Designing a minibinder against a bacterial nucleotidyltransferase

A tryptophan on one of the target's helices is the landmark of this site, with acidic residues nearby and a strand running alongside. The target is a nucleotidyltransferase family protein from a Verrucomicrobiota bacterium, and the binder has 77 residues. All structures and outcomes here come from computation, with no affinity measured.

Target sequence: MVSAVVLAAGMSTRMGRNKLLLTFRDKALVVHAVDTLLESTIGEIIVVLGHESEKVWDQLEDYVGRAPVGAQRRRVRLVKNPDYRDGLSTSVRTGVQAVSPEADAIMIYLADQPLLESADVDRIIEAFAAAKAEDKMIVVPFFKGERGNPVILDASLRDSILGIVGDVGCKGVIKRYPEKIYSIEMENDHVVRDVDDVQAYEKLVG

Starting binder: MSRDERVRRLADRLLRRLRRRLAGNPRIRVELFFSRRRDRRTGEERLTVKIVLKDGDNPLVEIEFDEEEVEALLARR

Modelled complex:
Amino acid sequence: MVSAVVLAAGMSTRMGRNKLLLTFRDKALVVHAVDTLLESTIGEIIVVLGHESEKVWDQLEDYVGRAPVGAQRRRVRLVKNPDYRDGLSTSVRTGVQAVSPEADAIMIYLADQPLLESADVDRIIEAFAAAKAEDKMIVVPFFKGERGNPVILDASLRDSILGIVGDVGCKGVIKRYPEKIYSIEMENDHVVRDVDDVQAYEKLVG
Amino acid sequence: MSRDERVRRLADRLLRRLRRRLAGNPRIRVELFFSRRRDRRTGEERLTVKIVLKDGDNPLVEIEFDEEEVEALLARR
């Protein structure tokens, strides 16, 4: 089972607004992320919130109230990081602390990448199975040589992840184990584009 | 009134509001639970409110709020 830690804390615009409340194609970014993961083979979803958690809750409440909910049995657990201003590592740590002890791997999923689709997520999850067969512990997606997200880390790295500090997120853990990295080349740029990239493109085209 | 009693009254208001807002989707049930958490700043134990939105017996979305967050949520439209 792969558990997703959705990093949603500390994602603010330059004006201090919460990026997760921005809309993209008529959905808030946080709703896009949850929707994509619910349509994937991910086994558990942990959403790490920073500021304005009540506003983020309103978006998810509204989403659940409007959308027909099928036989989905996976839950979305929202957890709050009061220390989100102290760096990305605090949000990673908060999310990883909430991951089920039955998880085999942890996916670090950035909520500001709205082009990600469930097929992208599933391909990365499938790569983890191949990585284990080659004694690898970390899956990193690439597009044309550019490192992307989401990444997957073997659950055995949990204590290493919990020990990170600063703004580096999981990069420090990934750099410690270069021989354990399984790289996959993606067929599209979804893994390397964020909401700022997409908004700029849409302004130029539309 | 004790702080615990205030949290329970706020939670009751929140439950009624959520049920009203989600009444348009009859598959969704709203449940609230209380937990006791240690406040990181003061060290005091406080009652918190856990919101669970369910489809039948299947929990779909959950979050936990402290007293101040429940108040902020109720202050929103």
């Amino acid at each position: 089972m792969v558990s997703a830690v959705v990093l949603a804390a500390g994602m603010s615009t330059r004006m201090g607004r919460n990026k997760l409340l921005l809309t993209f194609r008529d959905k808030a970014l946080v709703v896009h992320a949850v929707d994509t993961l619910l349509e994937s083979t991910i086994g558990e979803i942990i959403v790490v919130l920073g500021h304005e958690s009540e506003k983020v809750w309103d978006q998810l409440e509204d989403y659940v109230g409007r959308a027909p909910v099928g036989a989905q049995r996976r839950r979305v657990r929202l957890v709050k990081n009061p220390d989100y201003r102290d760096g990305l590592s605090t949000s990673v740590r908060t999310g990883v602390q909430a991951v089920s002890p039955e998880a085999d791997a942890i996916m670090i999923y950035l909520a500001d990448q709205p082009l990600l689709e469930s097929a992208d997520v599933d391909r990365i999850i499938e790569a983890f199975a191949a990585a284990k067969a080659e004694d690898k512990m970390i899956v990193v997606p690439f597009f044309k040589g550019e490192r992307g997200n989401p990444v997957i880390l073997d659950a055995s790295l949990r204590d290493s992840i919990l020990g990170i500090v600063g703004d580096v997120g999981c990069k420090g853990v990934i750099k410690r184990y270069p021989e354990k990295i399984y790289s996959i080349e993606m067929e599209n740029d979804h893994v390397v584009r964020d909401v700022d990239d997409v908004q700029a493109y849409e302004k130029l085209v539309g | 009134m004790s702080r615990d009693e205030r949290v329970r009254r706020l939670a009751d208001r929140l439950l009624r509001r959520l049920r009203r807002r989600l009444a348009g989707n009859p598959r969704i049930r709203v449940e609230l639970f209380f937990s006791r958490r240690r406040d990181r700043r003061t060290g005091e134990e406080r009652l918190t409110v856990k919101i669970v939105l369910k489809d039948g017996d299947n929990p779909l979305v959950e979050i936990e709020f402290d007293e101040e967050e429940v108040e902020a949520l109720l202050a929103r439209r």

At the start, the binder's third strand pairs with the target's backbone at V76, L78 and K80. Binder residues I51, L53, V61, I63, F65 and L73 surround the tryptophan, W57. Every substitution is in the binder, and each round is compared with the best design so far.

What happens when I51F, P59E and I63F are made together? The design ranks far worse. Both isoleucines lie against target W57 beforehand, while P59 only grazes target R75. Two added rings may crowd the tryptophan, but the variant has no reliable pose to confirm this.

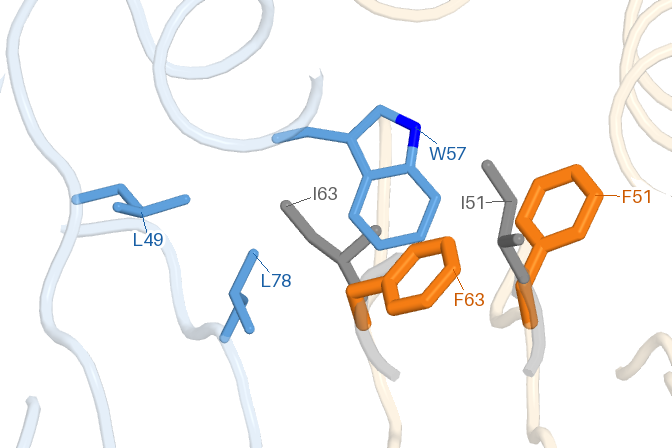
I63F and I51F near target L49, W57 and L78, with old side chains gray, new ones orange and target residues blue. In every panel, a dashed line is a polar contact in that particular model; the description keeps to bonds found in a majority of the models.

How does I63F fare alongside E62R? Predicted affinity falls sharply, again without a dependable pose. The binder's E62 forms a salt bridge with target R75 and lies against R77, so an arginine there would probably be repelled. Either substitution could be responsible.

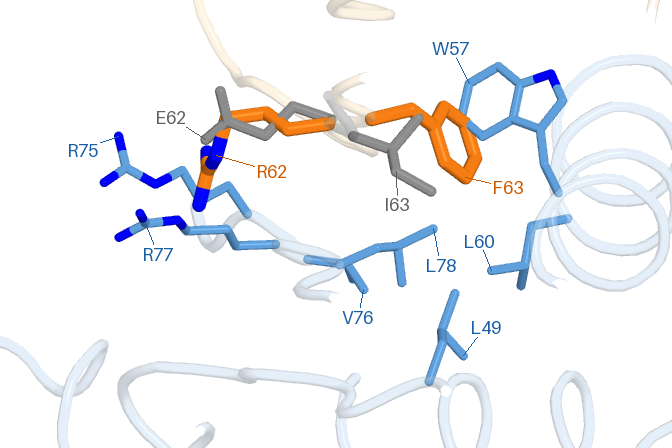
I63F and E62R, laid onto the earlier design's pose, near target W57, R75, R77 and L78.

What about V61L alone, on the pairing strand? Predicted affinity rises greatly, and this becomes the best design so far. The valine touches only W57, whereas the leucine reaches target W57, L60, E61, V64, V76 and L78. One extra carbon appears to fill a largely hydrophobic pocket between the target's helix and strand.

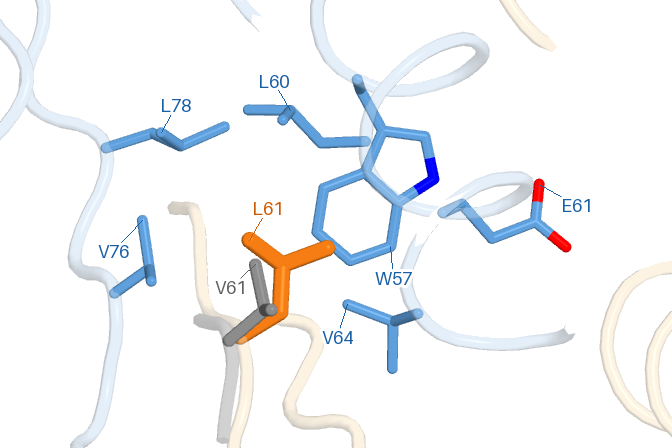
V61L among target W57, L60, E61, V64, V76 and L78.

Where do I51F, L60F and A72L take this design? It ranks far worse. Each new side chain keeps its predecessor's target partners: W57 for position 51, V64 and R73 for 60, and E54 for 72. Elsewhere, binder L22 and L53 lose touch with target E61, so the added bulk may shift the fit.

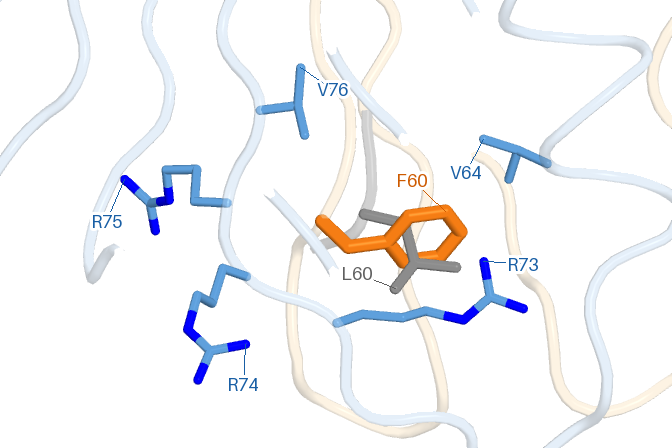
L60F beside target V64, R73, R75 and V76.

Next come L61F, F65Y and E69Y, so what do they do? They are expected to hurt badly, and no trustworthy pose emerges. Phenylalanine may overfill the leucine's pocket, a hydroxyl may fit poorly where F65 meets target S53 and W57, and Y69 cannot keep the salt bridge to target K80. Their effects cannot be separated.

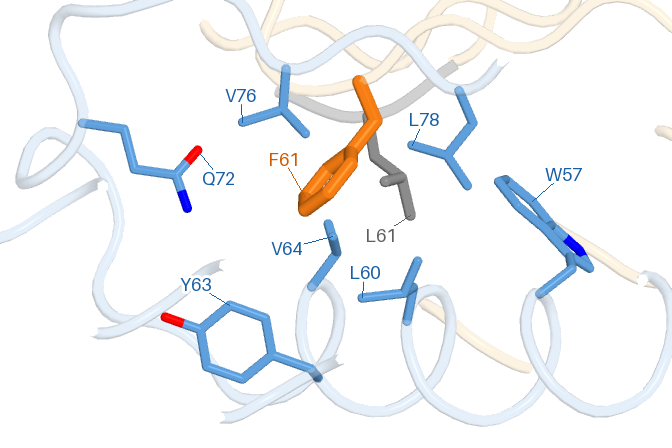
L61F among target W57, L60, V64, V76 and L78.

And L60F by itself? It ranks worse. The ring keeps the leucine's contacts with target V64 and R73 and the backbone pairing with V76, but binder L53 loses target E61 and V64. The ring seems to disturb nearby packing. The milder drop suggests that L60F accounts for only part of the earlier loss with I51F and A72L.

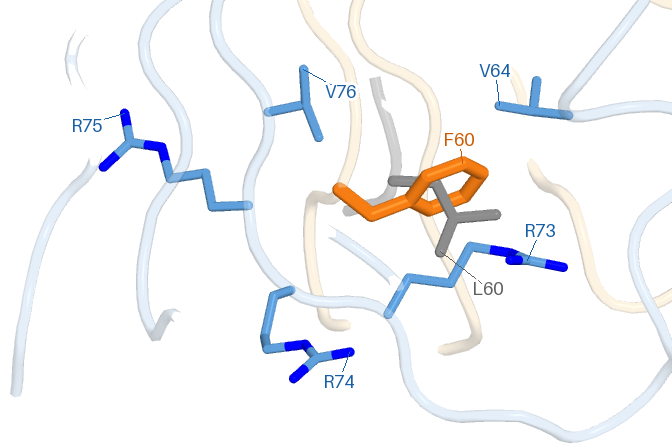
L60F on its own, near target V64, R73, R75 and V76.

How do R6E and L18S in the first helix, with R40H in a loop, play out? Predicted affinity rises, and all three are carried forward. Position 6 has no steady target contact before or after. S18 hydrogen-bonds to target E61, where leucine merely rested against it. H40 stays on target P82 and replaces a salt bridge to D83 with a hydrogen bond. Binder R17 also gains a salt bridge to target D58. A better polar match to the acidic helix is plausible, though no substitution is tested alone.

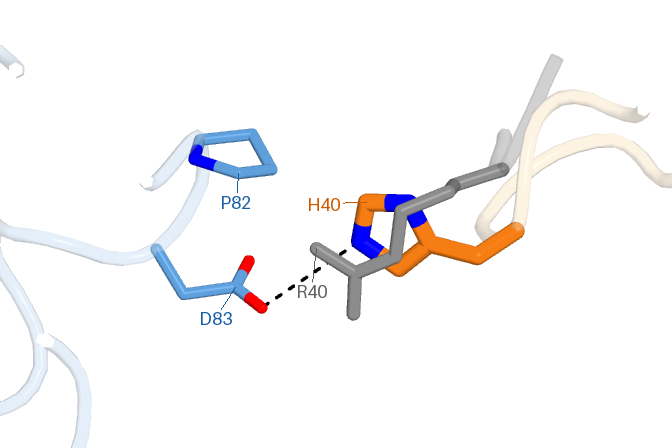
R40H next to target P82 and D83.

What does L53K do on the second strand? The design ranks far worse. Lysine gains a salt bridge to target E61 and still touches W57, but gives up V64, while binder S18 and L22 lose their contacts with E61. The likely lesson is that a charge is costly in this hydrophobic spot and competes with E61's existing partners.

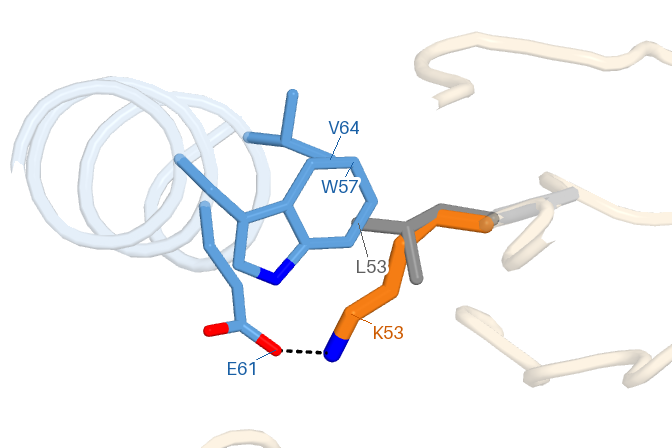
L53K with target W57, E61 and V64.

What comes of pairing D55R with I63G? The ranking barely moves, and neither is kept. Arginine reaches target V69, where aspartate only brushed G70. Glycine gives up most of the isoleucine's packing on target W57, L78 and K80. Either that packing is dispensable or the arginine offsets its loss.

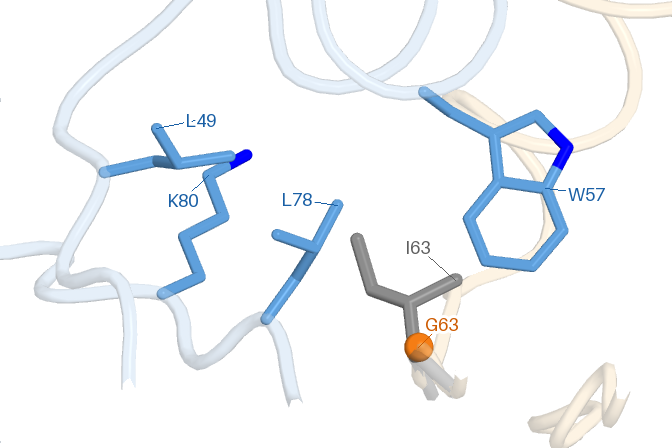
I63G near target L49, W57, L78 and K80.

Do L53S and A72L change the picture? Predicted affinity stays about level, so the best design so far stands. Serine scarcely reaches target W57 and leaves E61 and V64, while L72 rests on target E54 as alanine did. Position 53 apparently accepts a small polar group more readily than a long charged one, unless A72L is compensating.

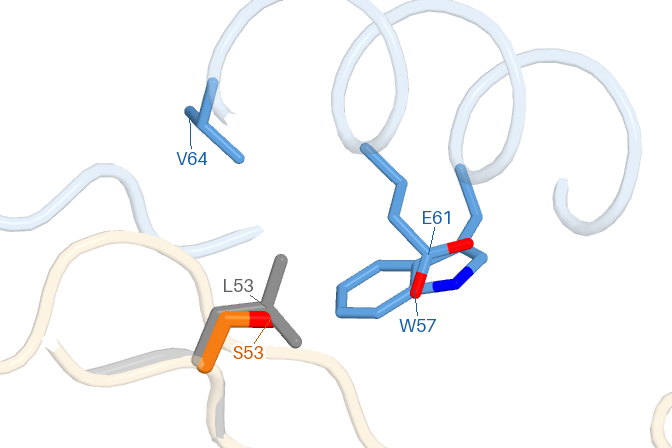
L53S near target W57, E61 and V64.

What if D55R comes with K54Y instead? The pair is expected to help, and both join the best design so far. Position 54 has no steady target contact with either side chain, and R55 only skims the target's loop at G70, A71 and Q72. Binder R76 gains packing on target E54, but the contacts do little to explain the improvement.

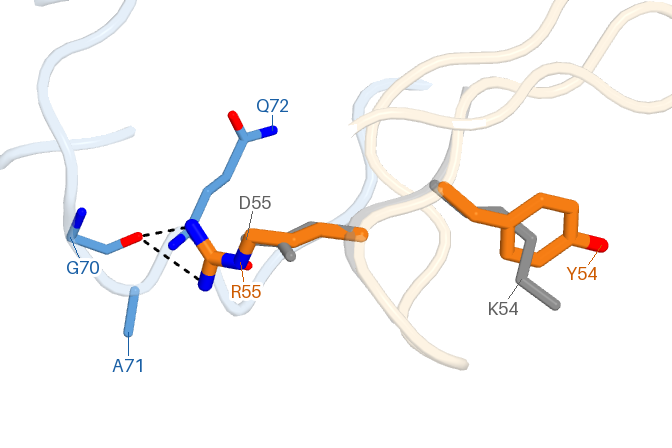
D55R and K54Y near target G70, A71 and Q72.

How does the binder respond to E64M, F65A and L73N? Predicted affinity drops steeply. F65 and L73 both cover target E54 and W57, and their replacements make no steady contact. M64 lacks the backbone hydrogen bond to target K80, and binder E69 loses its salt bridge there too. This end of the interface seems to come loose.

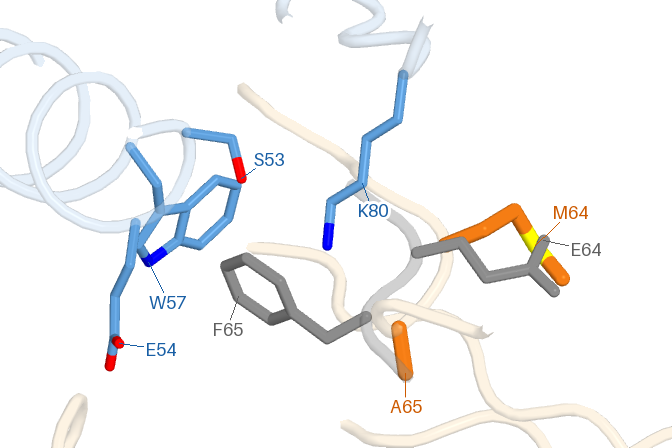
F65A and E64M near target S53, E54, W57 and K80.

What follows from R17G and P59L? The design ranks far worse. Glycine removes the salt bridge to target D58 and may weaken the binder's first helix. Leucine lies against target R75 just as proline did, though it restrains the backbone less. The lost charge pair is the more visible cause, but it is not isolated.

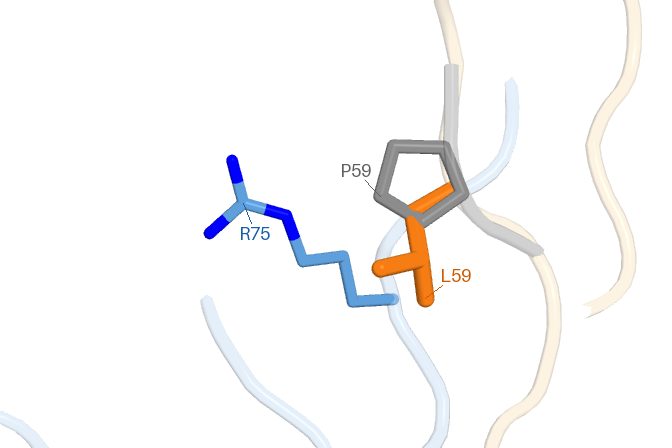
P59L beside target R75.

What is the effect of L53W with I63L? They are expected to hurt considerably. The new tryptophan adds a contact with target G65 and a hydrogen bond to E61, and L63 adds target L49. However, binder R21 loses its packing on target D58 and its salt bridge to D62, and binder L22 leaves E61. The bulky ring may push the first helix aside, cancelling the benefit of new contacts.

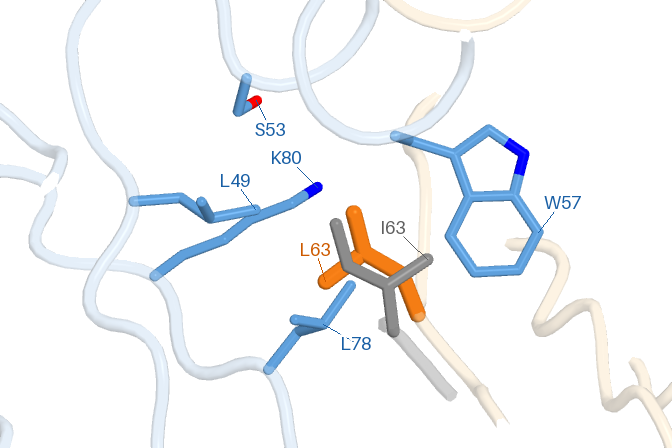
I63L among target L49, S53, W57, L78 and K80.

How about R55K together with F65G? Predicted affinity falls a long way. Lysine gains hydrogen bonds to the target's backbone at V64, G65 and A67, but glycine abandons target S53, E54 and W57. Binder R17 and S18 also lose their links to target D58 and E61. As with F65A, removing the ring is a likely cause, though neither is tested alone.

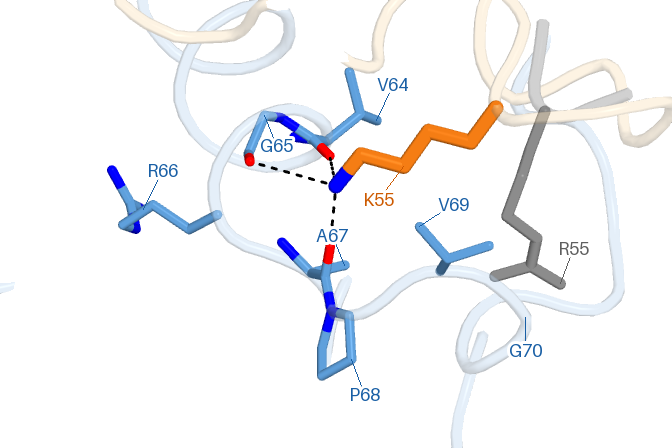
R55K along the target stretch from V64 to G70.

Does A72V, in the second helix, make a difference? It ranks about the same and is not kept. Valine touches target E54 just as alanine does, so the extra bulk seems to find nothing new.

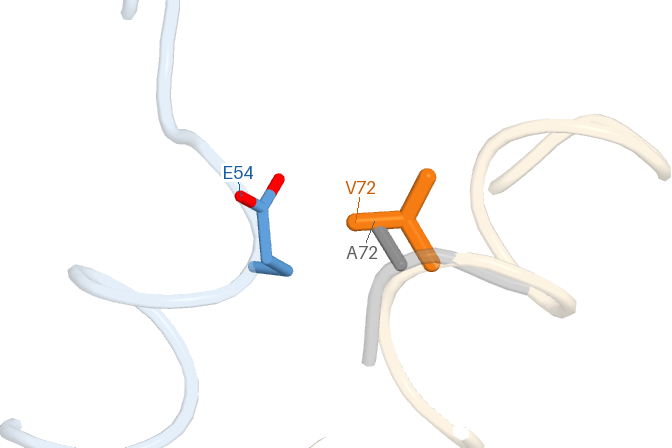
A72V beside target E54.

The best design overall carries R6E, L18S, R40H, K54Y, D55R and V61L. It ranks far better than the start, and its interface is predicted with confidence.

Final binder: MSRDEEVRRLADRLLRRSRRRLAGNPRIRVELFFSRRRDHRTGEERLTVKIVLYRGDNPLLEIEFDEEEVEALLARR

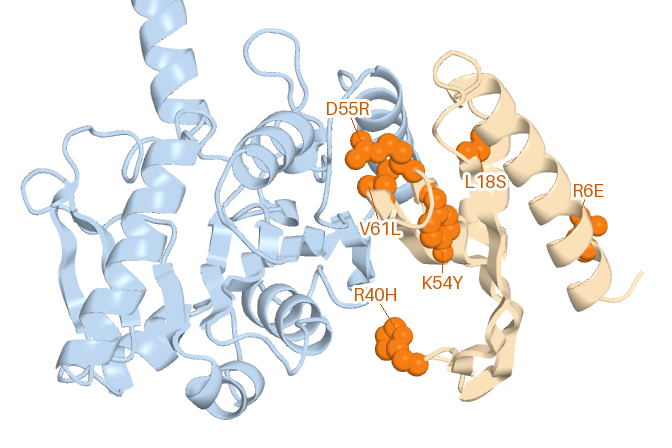
The whole final complex, with the target pale blue, the binder pale orange and side chains that differ from the start as orange spheres.

The predictions favor a binder strand paired with the target's backbone at V76, L78 and K80, and hydrophobic cover around target W57. Leucine at binder position 61 has the clearest support. F65 and L73 appear worth keeping on the tryptophan, along with aliphatic side chains at 51, 53, 60 and 63, although 53 and 63 can each shrink in some combinations.

Around that core, the predictions favor complementary polar groups: binder R17, R21 and S18 facing the target's acidic D58, E61 and D62, binder E62 facing target R75 and R77, and binder E69 facing target K80. They argue against lysine at binder position 53 and phenylalanine at 60. On weaker evidence from combined substitutions, they also discourage new rings at 51, 53, 61 or 63, a positive charge at 62, and stripping the side chain from 17 or 65.